Fitting an antibody to the loops of neuroparsin

Loops make an awkward binding surface. This site on neuroparsin from Polyphaga is built mostly from them, and it mixes greasy leucines and prolines with charged side chains and exposed backbone. A binder has to cover the nonpolar parts while leaving the polar groups a partner or access to water.

The target sequence is: MRATPILPLLFALVVTTFSYMSDARSLCTPCFTEEECDKEPEHFCMWGVARDSCNKKVCAKGPGERCGGPLGVLGQCGAGMMCYSDEICHGCSSKTFECYP

The starting design, an antibody Fv, is: VH: EVQLLESGGGVVQPGGSLRLSCAASGFTFSSTDMNWVRQAPGRGLEWVSAINYNSSIIYYADSVKGRFTISRDNSKNTLYLQMNSLRAEDTAVYYCAKFLTFRVSGEYHIAIDYWGQGTLVTVSS VL: DIVMTQSPLSLPVTPGEPASISCRSSQSLLLSDDINLLDWYLQKPGQSPQLLIYLASNRASGVPDRFSGSGSGTDFTLKISRVEAEDVGVYYCMQIRYAPFTFGQGTRLEIK

A model of the two together, with the target as the first chain:
């Protein structure tokens, strides 16, 4: 679902602000086919592969990065780590052995 | 055009069961987090349950935990709510509602942007 | 569970006058700098709810600019600068910061 074309004039948001409801808005880019949704990330995923909130493959979150949130919208931690109630990835990556206490 | 079409409502006795369905179209259902929200006649909105796009995360309101089960079939673009052990206080219009996923400051966020017409569940002896 | 408290619960308004609805949460809804996970909905008579404001202050697509949202943390306000007849209905705030997600009790706006 896309909506655009109401032209709000809030100065701070004229160009860089495009949030996507009645004015500039940012939507996640959906994938429509299995091929699109399963496309591997173009760059190396240091902490492994996860899925974003639009079901596309993305790099997993690393030690100390923000994760979780309502319905997991903020992201998934890489292997060896867990998303704690503070919404931060804790533990040690099983791929790099980098840690966040 | 987004469409959410709820069905399966009806009259049932206390202790009974019903299964609600919500047929979705006009958006990529398999990438969309979903909700059930209910409204008792003449009353306010009560959130019931949510499920993320791949069913890996599921939440329930305390009032329905252990009795209701949310599920989805992405191959059929359908959201479900299995309601068991129904009580009089479960009498309500049940809405299927979808999240819109969007980005602000490099992070994803969600908000319910579309609601179906609702289906009425009446629990009475 | 986070309790969402709206006031007033009933709001009779003369057309053309402003209206203000308060929503208070029992816990902070702040996620990060200026991001509060609080949305506003309007349910017009006989209709399903519709999104008005998301993330406390952003108008949804198609919502007139006479509607504005503000607030942070635990205290939030929806304002209508000049009420029109089409604005009648029940206004709900909803938090999605922490499951279970919860609504306020609703504020019934009526033309007097």
């Amino acid at each position: 679902m896309r909506a655009t074309p109401i032209l709000p004039l809030l100065f701070a948001l004229v160009v860089t602000t495009f949030s996507y409801m009645s004015d500039a808005r940012s939507l996640c880019t959906p994938c429509f086919t299995e091929e699109e949704c399963d496309k591997e990330p173009e760059h190396f995923c240091m902490w492994g592969v996860a899925r974003d909130s639009c079901n596309k493959k993305v790099c997993a979150k690393g030690p100390g990065e923000r994760c979780g949130g309502p319905l997991g919208v903020l992201g998934q931690c890489g292997a060896g780590m867990m998303c704690y109630s503070d919404e931060i990835c804790h533990g040690c990556s099983s791929k790099t052995f980098e840690c966040y206490p | 055009e987004v469409q959410l079409l709820e069905s399966g409502g009806g009259v049932v006795q206390p202790g009974g069961s019903l299964r609600l369905s919500c047929a979705a179209s006009g958006f990529t259902f398999s990438s969309t987090d979903m909700n059930w929200v209910r409204q008792a006649p003449g009353r306010g909105l009560e959130w019931v349950s949510a499920i993320n796009y791949n069913s890996s995360i599921i939440y329930y309101a305390d009032s329905v935990k252990g009795r209701f089960t949310i599920s989805r079939d992405n191959s059929k673009n359908t959201l479900y709510l299995q309601m068991n052990s129904l009580r009089a206080e479960d009498t309500a219009v049940y809405y299927c509602a979808k999240f819109l996923t969007f980005r602000v400051s490099g992070e994803y966020h969600i908000a319910i942007d579309y609601w179906g017409q609702g289906t009425l569940v009446t629990v009475s002896s | 569970d986070i309790v969402m408290t709206q006031s007033p619960l009933s709001l009779p308004v003369t057309p053309g006058e402003p209206a203000s609805i308060s929503c208070r949460s029992s816990q902070s809804l702040l996620l990060s700098d200026d991001i509060n996970l609080l949305d506003w909905y309007l349910q017009k008579p006989g209709q399903s709810p519709q999104l008005l404001i998301y993330l406390a202050s952003n108008r949804a697509s198609g919502v007139p600019d006479r509607f504005s949202g503000s607030g942070s943390g635990t205290d939030f306000t929806l304002k209508i600068s000049r009420v029109e007849a089409e604005d009648v209905g029940v206004y709900y705030c909803m938090q999605i910061r922490y499951a279970p997600f919860t609504f306020g009790q609703g504020t019934r706006l009526e033309i007097k």

All structures and binding changes here are a computational model's predictions, not observations. Binder residues are marked HC (heavy chain) or LC (light chain), and unmarked residues belong to the target. Numbering runs sequentially along each chain. Each trial edits the working design, the best so far, and is compared with it.

Trial 1 makes HC L100→A, in CDR-H3, and the variant is predicted to bind more weakly. The leucine rests against target L27, a contact that alanine is probably too short to keep. The variant has no reliable pose to confirm this, and the starting design stays.

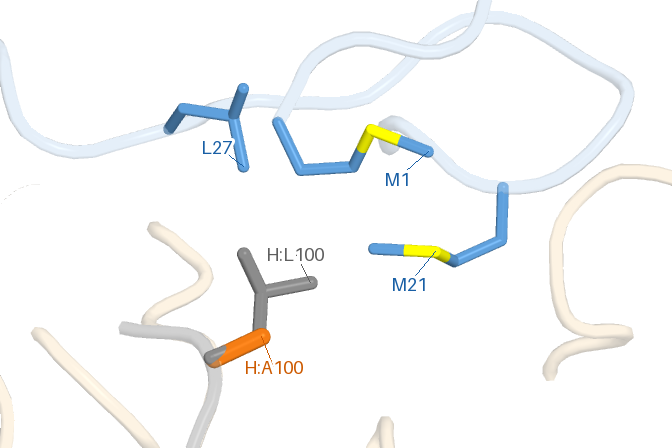
HC L100→A is overlaid on the earlier pose near target M1, M21 and L27, with the old side chain gray, the new one orange and the target's residues blue. These views use one predicted model apiece and draw its polar contacts as dashes; a bond that most other predictions lack is treated as absent in the text.

Trial 2 pairs HC T28→V in CDR-H1 with HC Y59→W in CDR-H2, giving a design predicted to bind much more weakly. The threonine only grazes C31 and F32, but the tyrosine both leans on L71 and hydrogen-bonds to its backbone. Tryptophan is bulkier and lacks that hydroxyl, which makes it the likelier culprit, though the variant's pose is uncertain. Neither edit is kept.

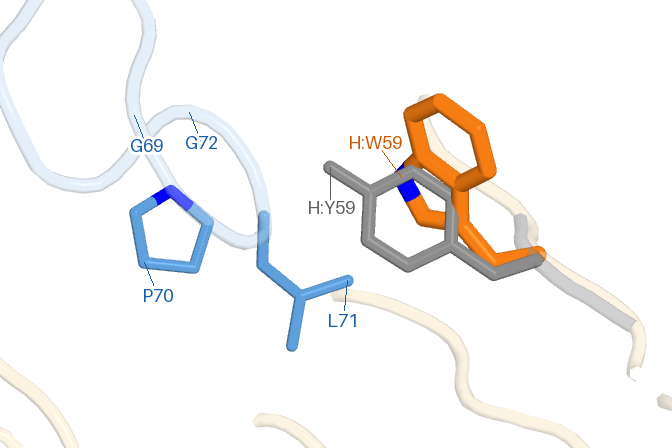
HC Y59→W is overlaid on the earlier pose beside target G69, P70, L71 and G72.

With HC I57→K and HC F102→W, trial 3 is predicted to bind much more weakly. The isoleucine in CDR-H2 helps cover L71, and the phenylalanine in CDR-H3 brushes S26 and L27. A charge beside a leucine could be costly, as could a larger ring, but no trustworthy pose emerges. Both are dropped.

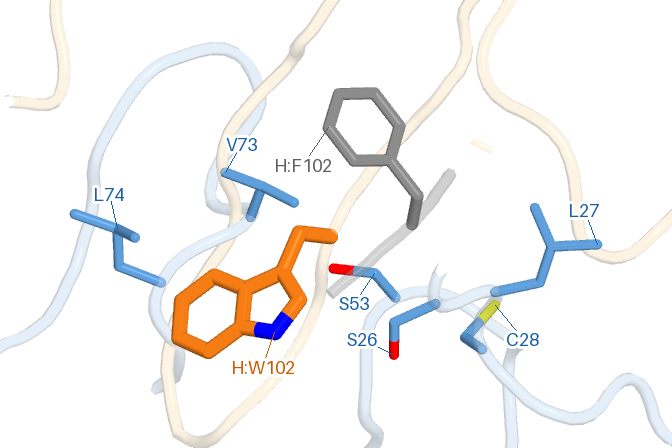
HC F102→W is overlaid on the earlier pose with target S26, L27, C28, S53, V73 and L74.

Trial 4 combines HC I51→P and HC Y59→F, and the pair is predicted to bind much more weakly. HC I51 hardly reaches L71, but proline could distort CDR-H2. Phenylalanine keeps the tyrosine's ring and removes the hydroxyl that bonds to the L71 backbone. Either could explain the result, and the model cannot place the variant with confidence. Both are discarded.

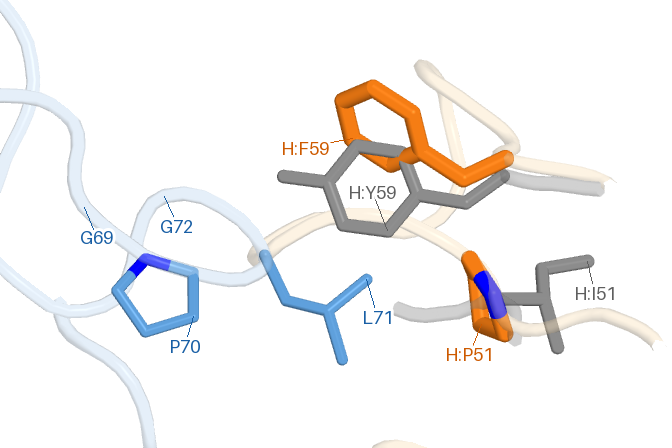
HC Y59→F and HC I51→P are overlaid on the earlier pose near target G69, P70, L71 and G72.

Trial 5 brings HC D33→H and HC Y53→F, and this design is predicted to bind more tightly. Position 33, in CDR-H1, lies against L71 before and after, and a largely neutral ring plausibly suits a leucine better than a carboxylate does. Position 53, in CDR-H2, keeps its contact with N55 without the hydroxyl. Elsewhere, LC L31 meets R66 and LC Y54 hydrogen-bonds to R25. The credit cannot be divided, and both edits enter the working design.

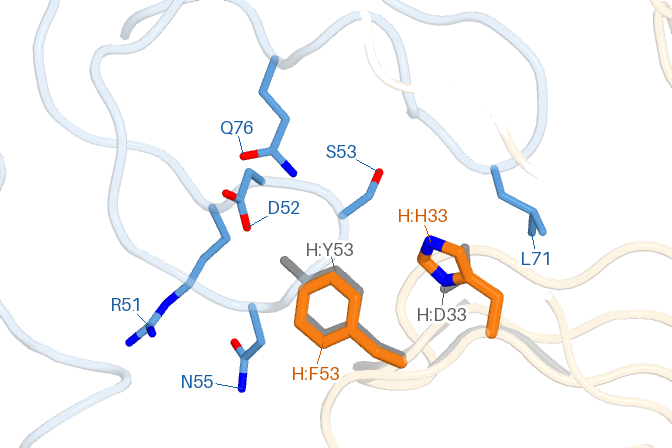
HC Y53→F and HC D33→H appear with target R51, D52, S53, N55, L71 and Q76.

In trial 6, LC L31→D and LC N58→P yield a variant predicted to bind more weakly. The leucine in CDR-L1 lies on R66 and L74 and makes a backbone hydrogen bond to R66, whereas aspartate merely skims E87. Position 58, in CDR-L2, has no stable contact either way. LC D33 gains a salt bridge to R66, LC S32 bonds to E87, and repulsion between LC R97 and R66 eases. These gains apparently fail to offset the lost leucine or any strain from proline, and the edits are set aside.

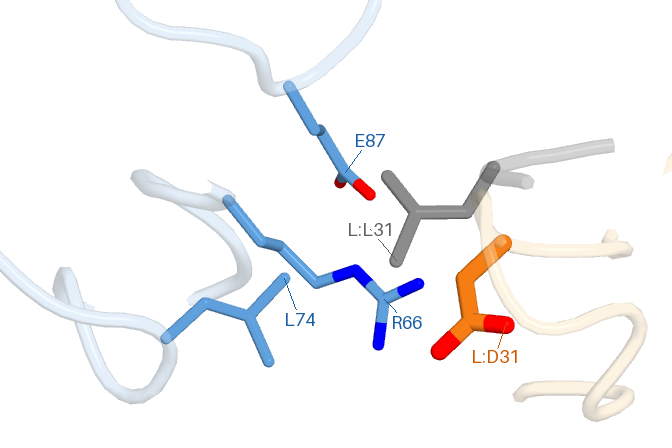
LC L31→D appears with target R66, L74 and E87.

Trial 7, HC F99→Y with LC N58→Y, is predicted to bind more tightly. The ring at position 99 in CDR-H3 stays on L71, and the light-chain tyrosine finds no lasting partner. The new contacts lie farther along CDR-H3, where HC V104 meets R25 and HC S105 forms a backbone-to-backbone hydrogen bond with A24. The loop may be seated better, though the edited residues' contacts do not show why. Both edits carry forward.

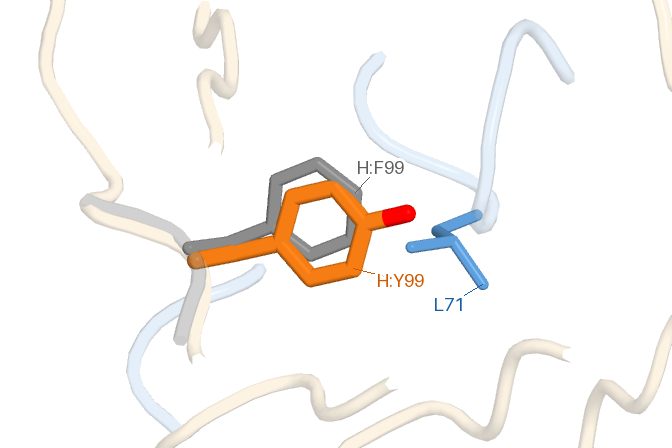
HC F99→Y appears beside target L71.

Trial 8 changes LC F101→K, in CDR-L3, and the result is predicted to bind much more weakly. The phenylalanine sits against P70, and aromatic faces pair well with proline rings. Lysine presumably loses that fit and brings a charge to a nonpolar spot, although its pose is unresolved. The phenylalanine stays.

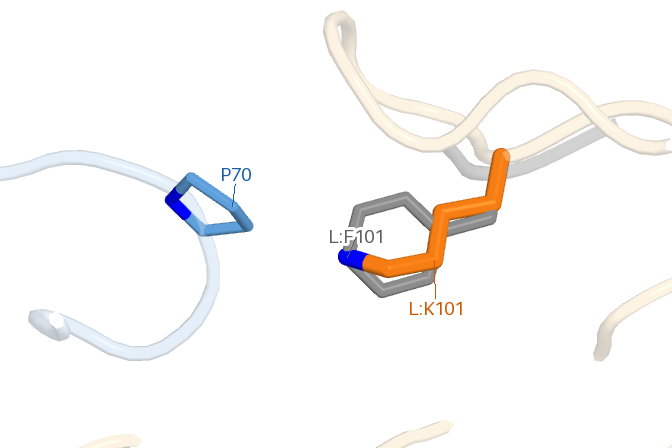
LC F101→K is overlaid on the earlier pose beside target P70.

LC L37→D, the edit in trial 9, is predicted to make the antibody bind more weakly. This CDR-L1 leucine also covers P70, which the aspartate scarcely reaches, and the bond from HC S105 to A24 disappears. The proline seems to favor nonpolar neighbors. The leucine is retained.

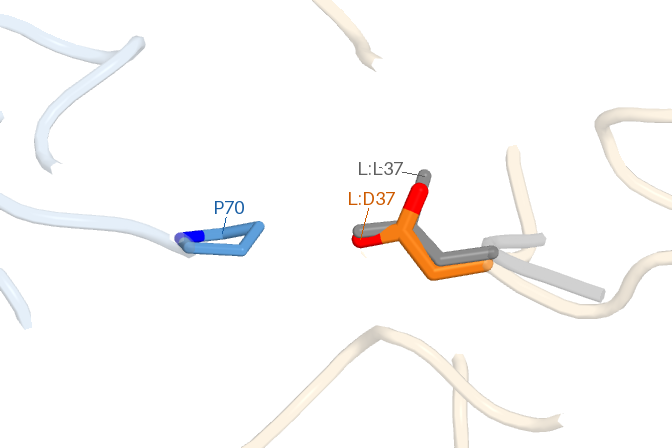
LC L37→D appears beside target P70.

Trial 10 introduces HC S31→D and HC I57→V, which together are predicted to bind much more weakly. The serine in CDR-H1 nestles against C54 and hydrogen-bonds to its backbone. Aspartate makes only glancing contacts with P30, C31, S53, C54 and N55, perhaps because it cannot donate a hydrogen bond as serine does. Valine still touches L71, so suspicion falls mainly on the aspartate. The HC S105 bond to A24 is lost too, and neither edit survives.

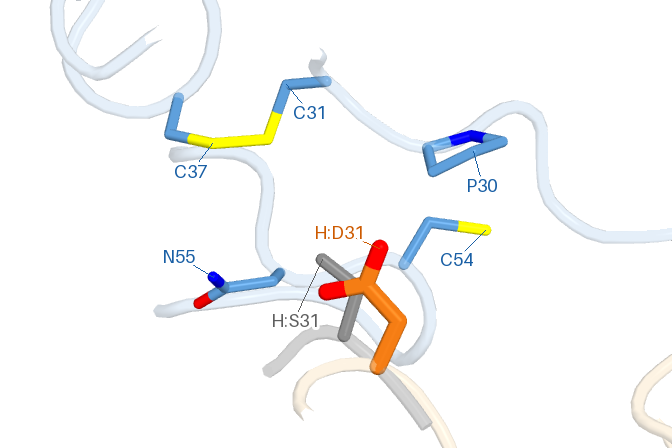
HC S31→D appears with target P30, C31, C37, C54 and N55.

For trial 11 the edits are HC I51→L and HC F53→Y, and the design is predicted to bind more weakly. Position 51 remains at the fringe of L71. The restored tyrosine bonds to the D52 backbone and touches S53 and N55, but gives up phenylalanine's contact with R51. HC H33 gains a bond to S53, while CDR-H3 loses contacts with A24, L27 and S53. The added hydrogen bonds may not repay those losses. The working design is unchanged.

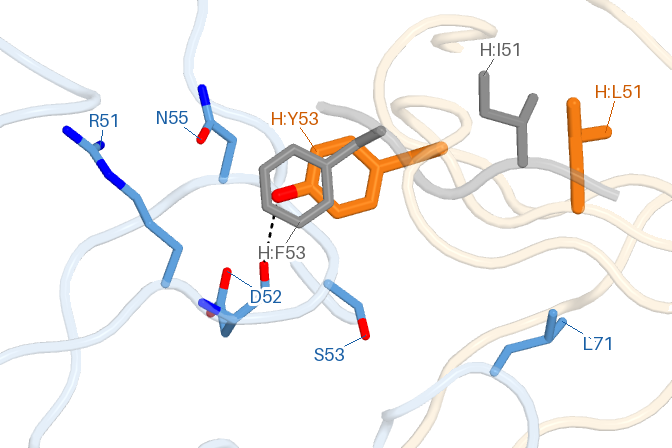
HC F53→Y and HC I51→L appear with target R51, D52, S53, N55 and L71.

Trial 12 makes HC T28→A alone, and it is predicted to bind more tightly. Where threonine only brushes P30, C31 and F32, alanine settles onto P30 and F32. Nearby, HC S31 gains contact with P30 and hydrogen bonds to N55 and the C31 backbone, though HC Y108 leaves S53. Removing a branched side chain probably lets CDR-H1 lie closer, which would also fit the earlier valine variant. The alanine joins the working design.

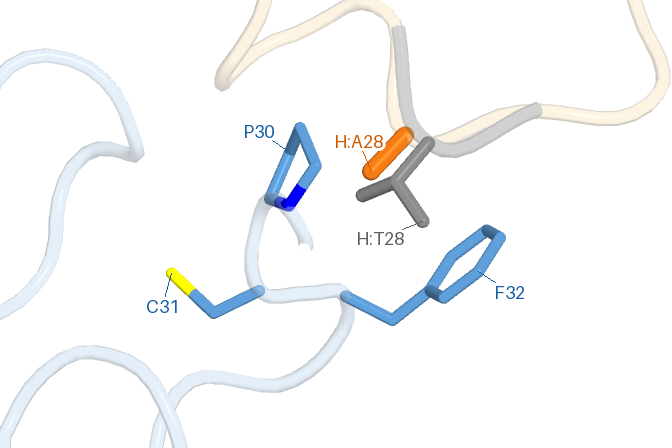
HC T28→A appears with target P30, C31 and F32.

HC S31→A and HC F53→I make up trial 13, a variant predicted to bind more weakly. Alanine touches C54 but cannot make serine's bonds to C31 and N55, and isoleucine keeps N55 while losing R51. Contacts from HC T101 to C54, HC I110 to V73 and LC Y58 to R25 also go. Either edit could be responsible, and both are dropped.

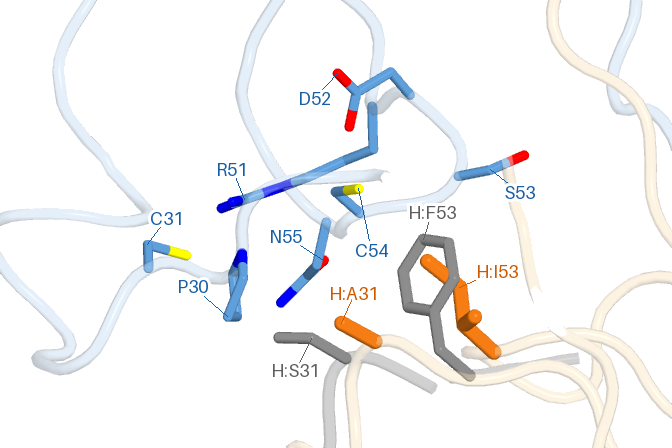
HC S31→A and HC F53→I appear with target P30, C31, R51, D52, S53, C54 and N55.

Trial 14 applies LC L55→V and LC Y58→N, both in CDR-L2, and the design is predicted to bind more tightly. Neither residue at position 55 holds a steady contact. The tyrosine at 58 by now rests on R25, and the restored asparagine does the same, so the contacts leave the gain unexplained. Both edits are adopted.

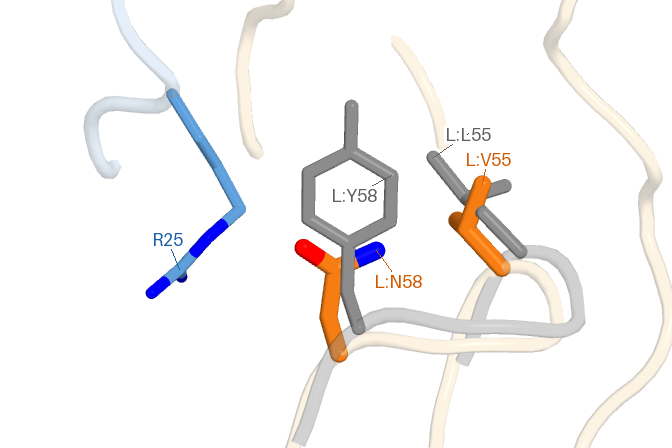
LC Y58→N and LC L55→V appear with target R25.

Trial 15 couples HC Y59→I with LC L37→R and is predicted to bind much more weakly. Isoleucine still touches L71 but cannot bond to its backbone, and arginine leaves P70 to graze L74. The pose shifts, and despite a few new contacts, HC S31 comes away from P30, C31 and N55. Losing two holds on neighboring target residues may let the antibody slide. Neither edit is kept.

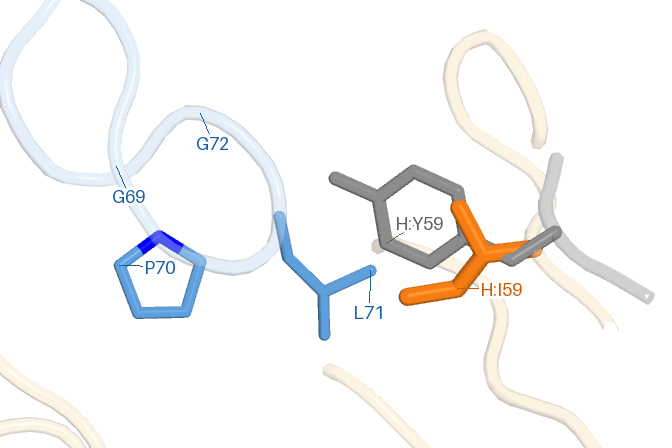
HC Y59→I appears with target G69, P70, L71 and G72.

The best design overall comes from trial 14. It carries HC T28→A, HC D33→H, HC Y53→F, HC F99→Y and LC L55→V, with LC N58 back as it began. It is predicted to bind much more tightly than the starting design, with a confidently modelled interface.

Its sequence is: VH: EVQLLESGGGVVQPGGSLRLSCAASGFAFSSTHMNWVRQAPGRGLEWVSAINFNSSIIYYADSVKGRFTISRDNSKNTLYLQMNSLRAEDTAVYYCAKYLTFRVSGEYHIAIDYWGQGTLVTVSS VL: DIVMTQSPLSLPVTPGEPASISCRSSQSLLLSDDINLLDWYLQKPGQSPQLLIYVASNRASGVPDRFSGSGSGTDFTLKISRVEAEDVGVYYCMQIRYAPFTFGQGTRLEIK

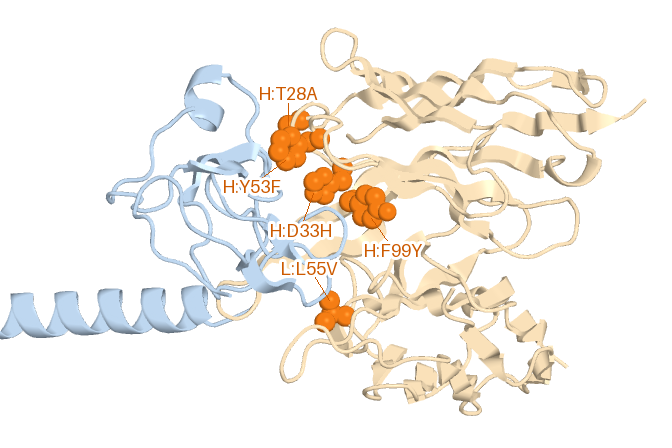
The whole final complex has the target in pale blue, the binder in pale orange and the side chains that differ from the start as orange spheres.

The predictions favor, above all, an uncharged cradle around target P70 and L71. LC L37 and LC F101 cover the proline, HC H33, HC I57 and HC Y99 surround the leucine, and HC I110 spans both. HC Y59 adds a hydrogen bond to the L71 backbone, and every variant that replaces it is predicted to bind much more weakly, though each carries a second edit.

Around that center, the predictions favor a small residue at HC 28 against P30 and F32, a small hydrogen-bond donor at HC 31, and phenylalanine at HC 53 against R51 and N55. Leucines suit HC 100, on L27, and LC 31, on L74. CDR-H3 also pairs its backbone with S26 and C28, and LC R97 forms a salt bridge with E87, though no edit tests the residues making these bonds. The things to avoid are charges on the nonpolar patches, shortening HC L100, and trading close packing for extra polar contacts.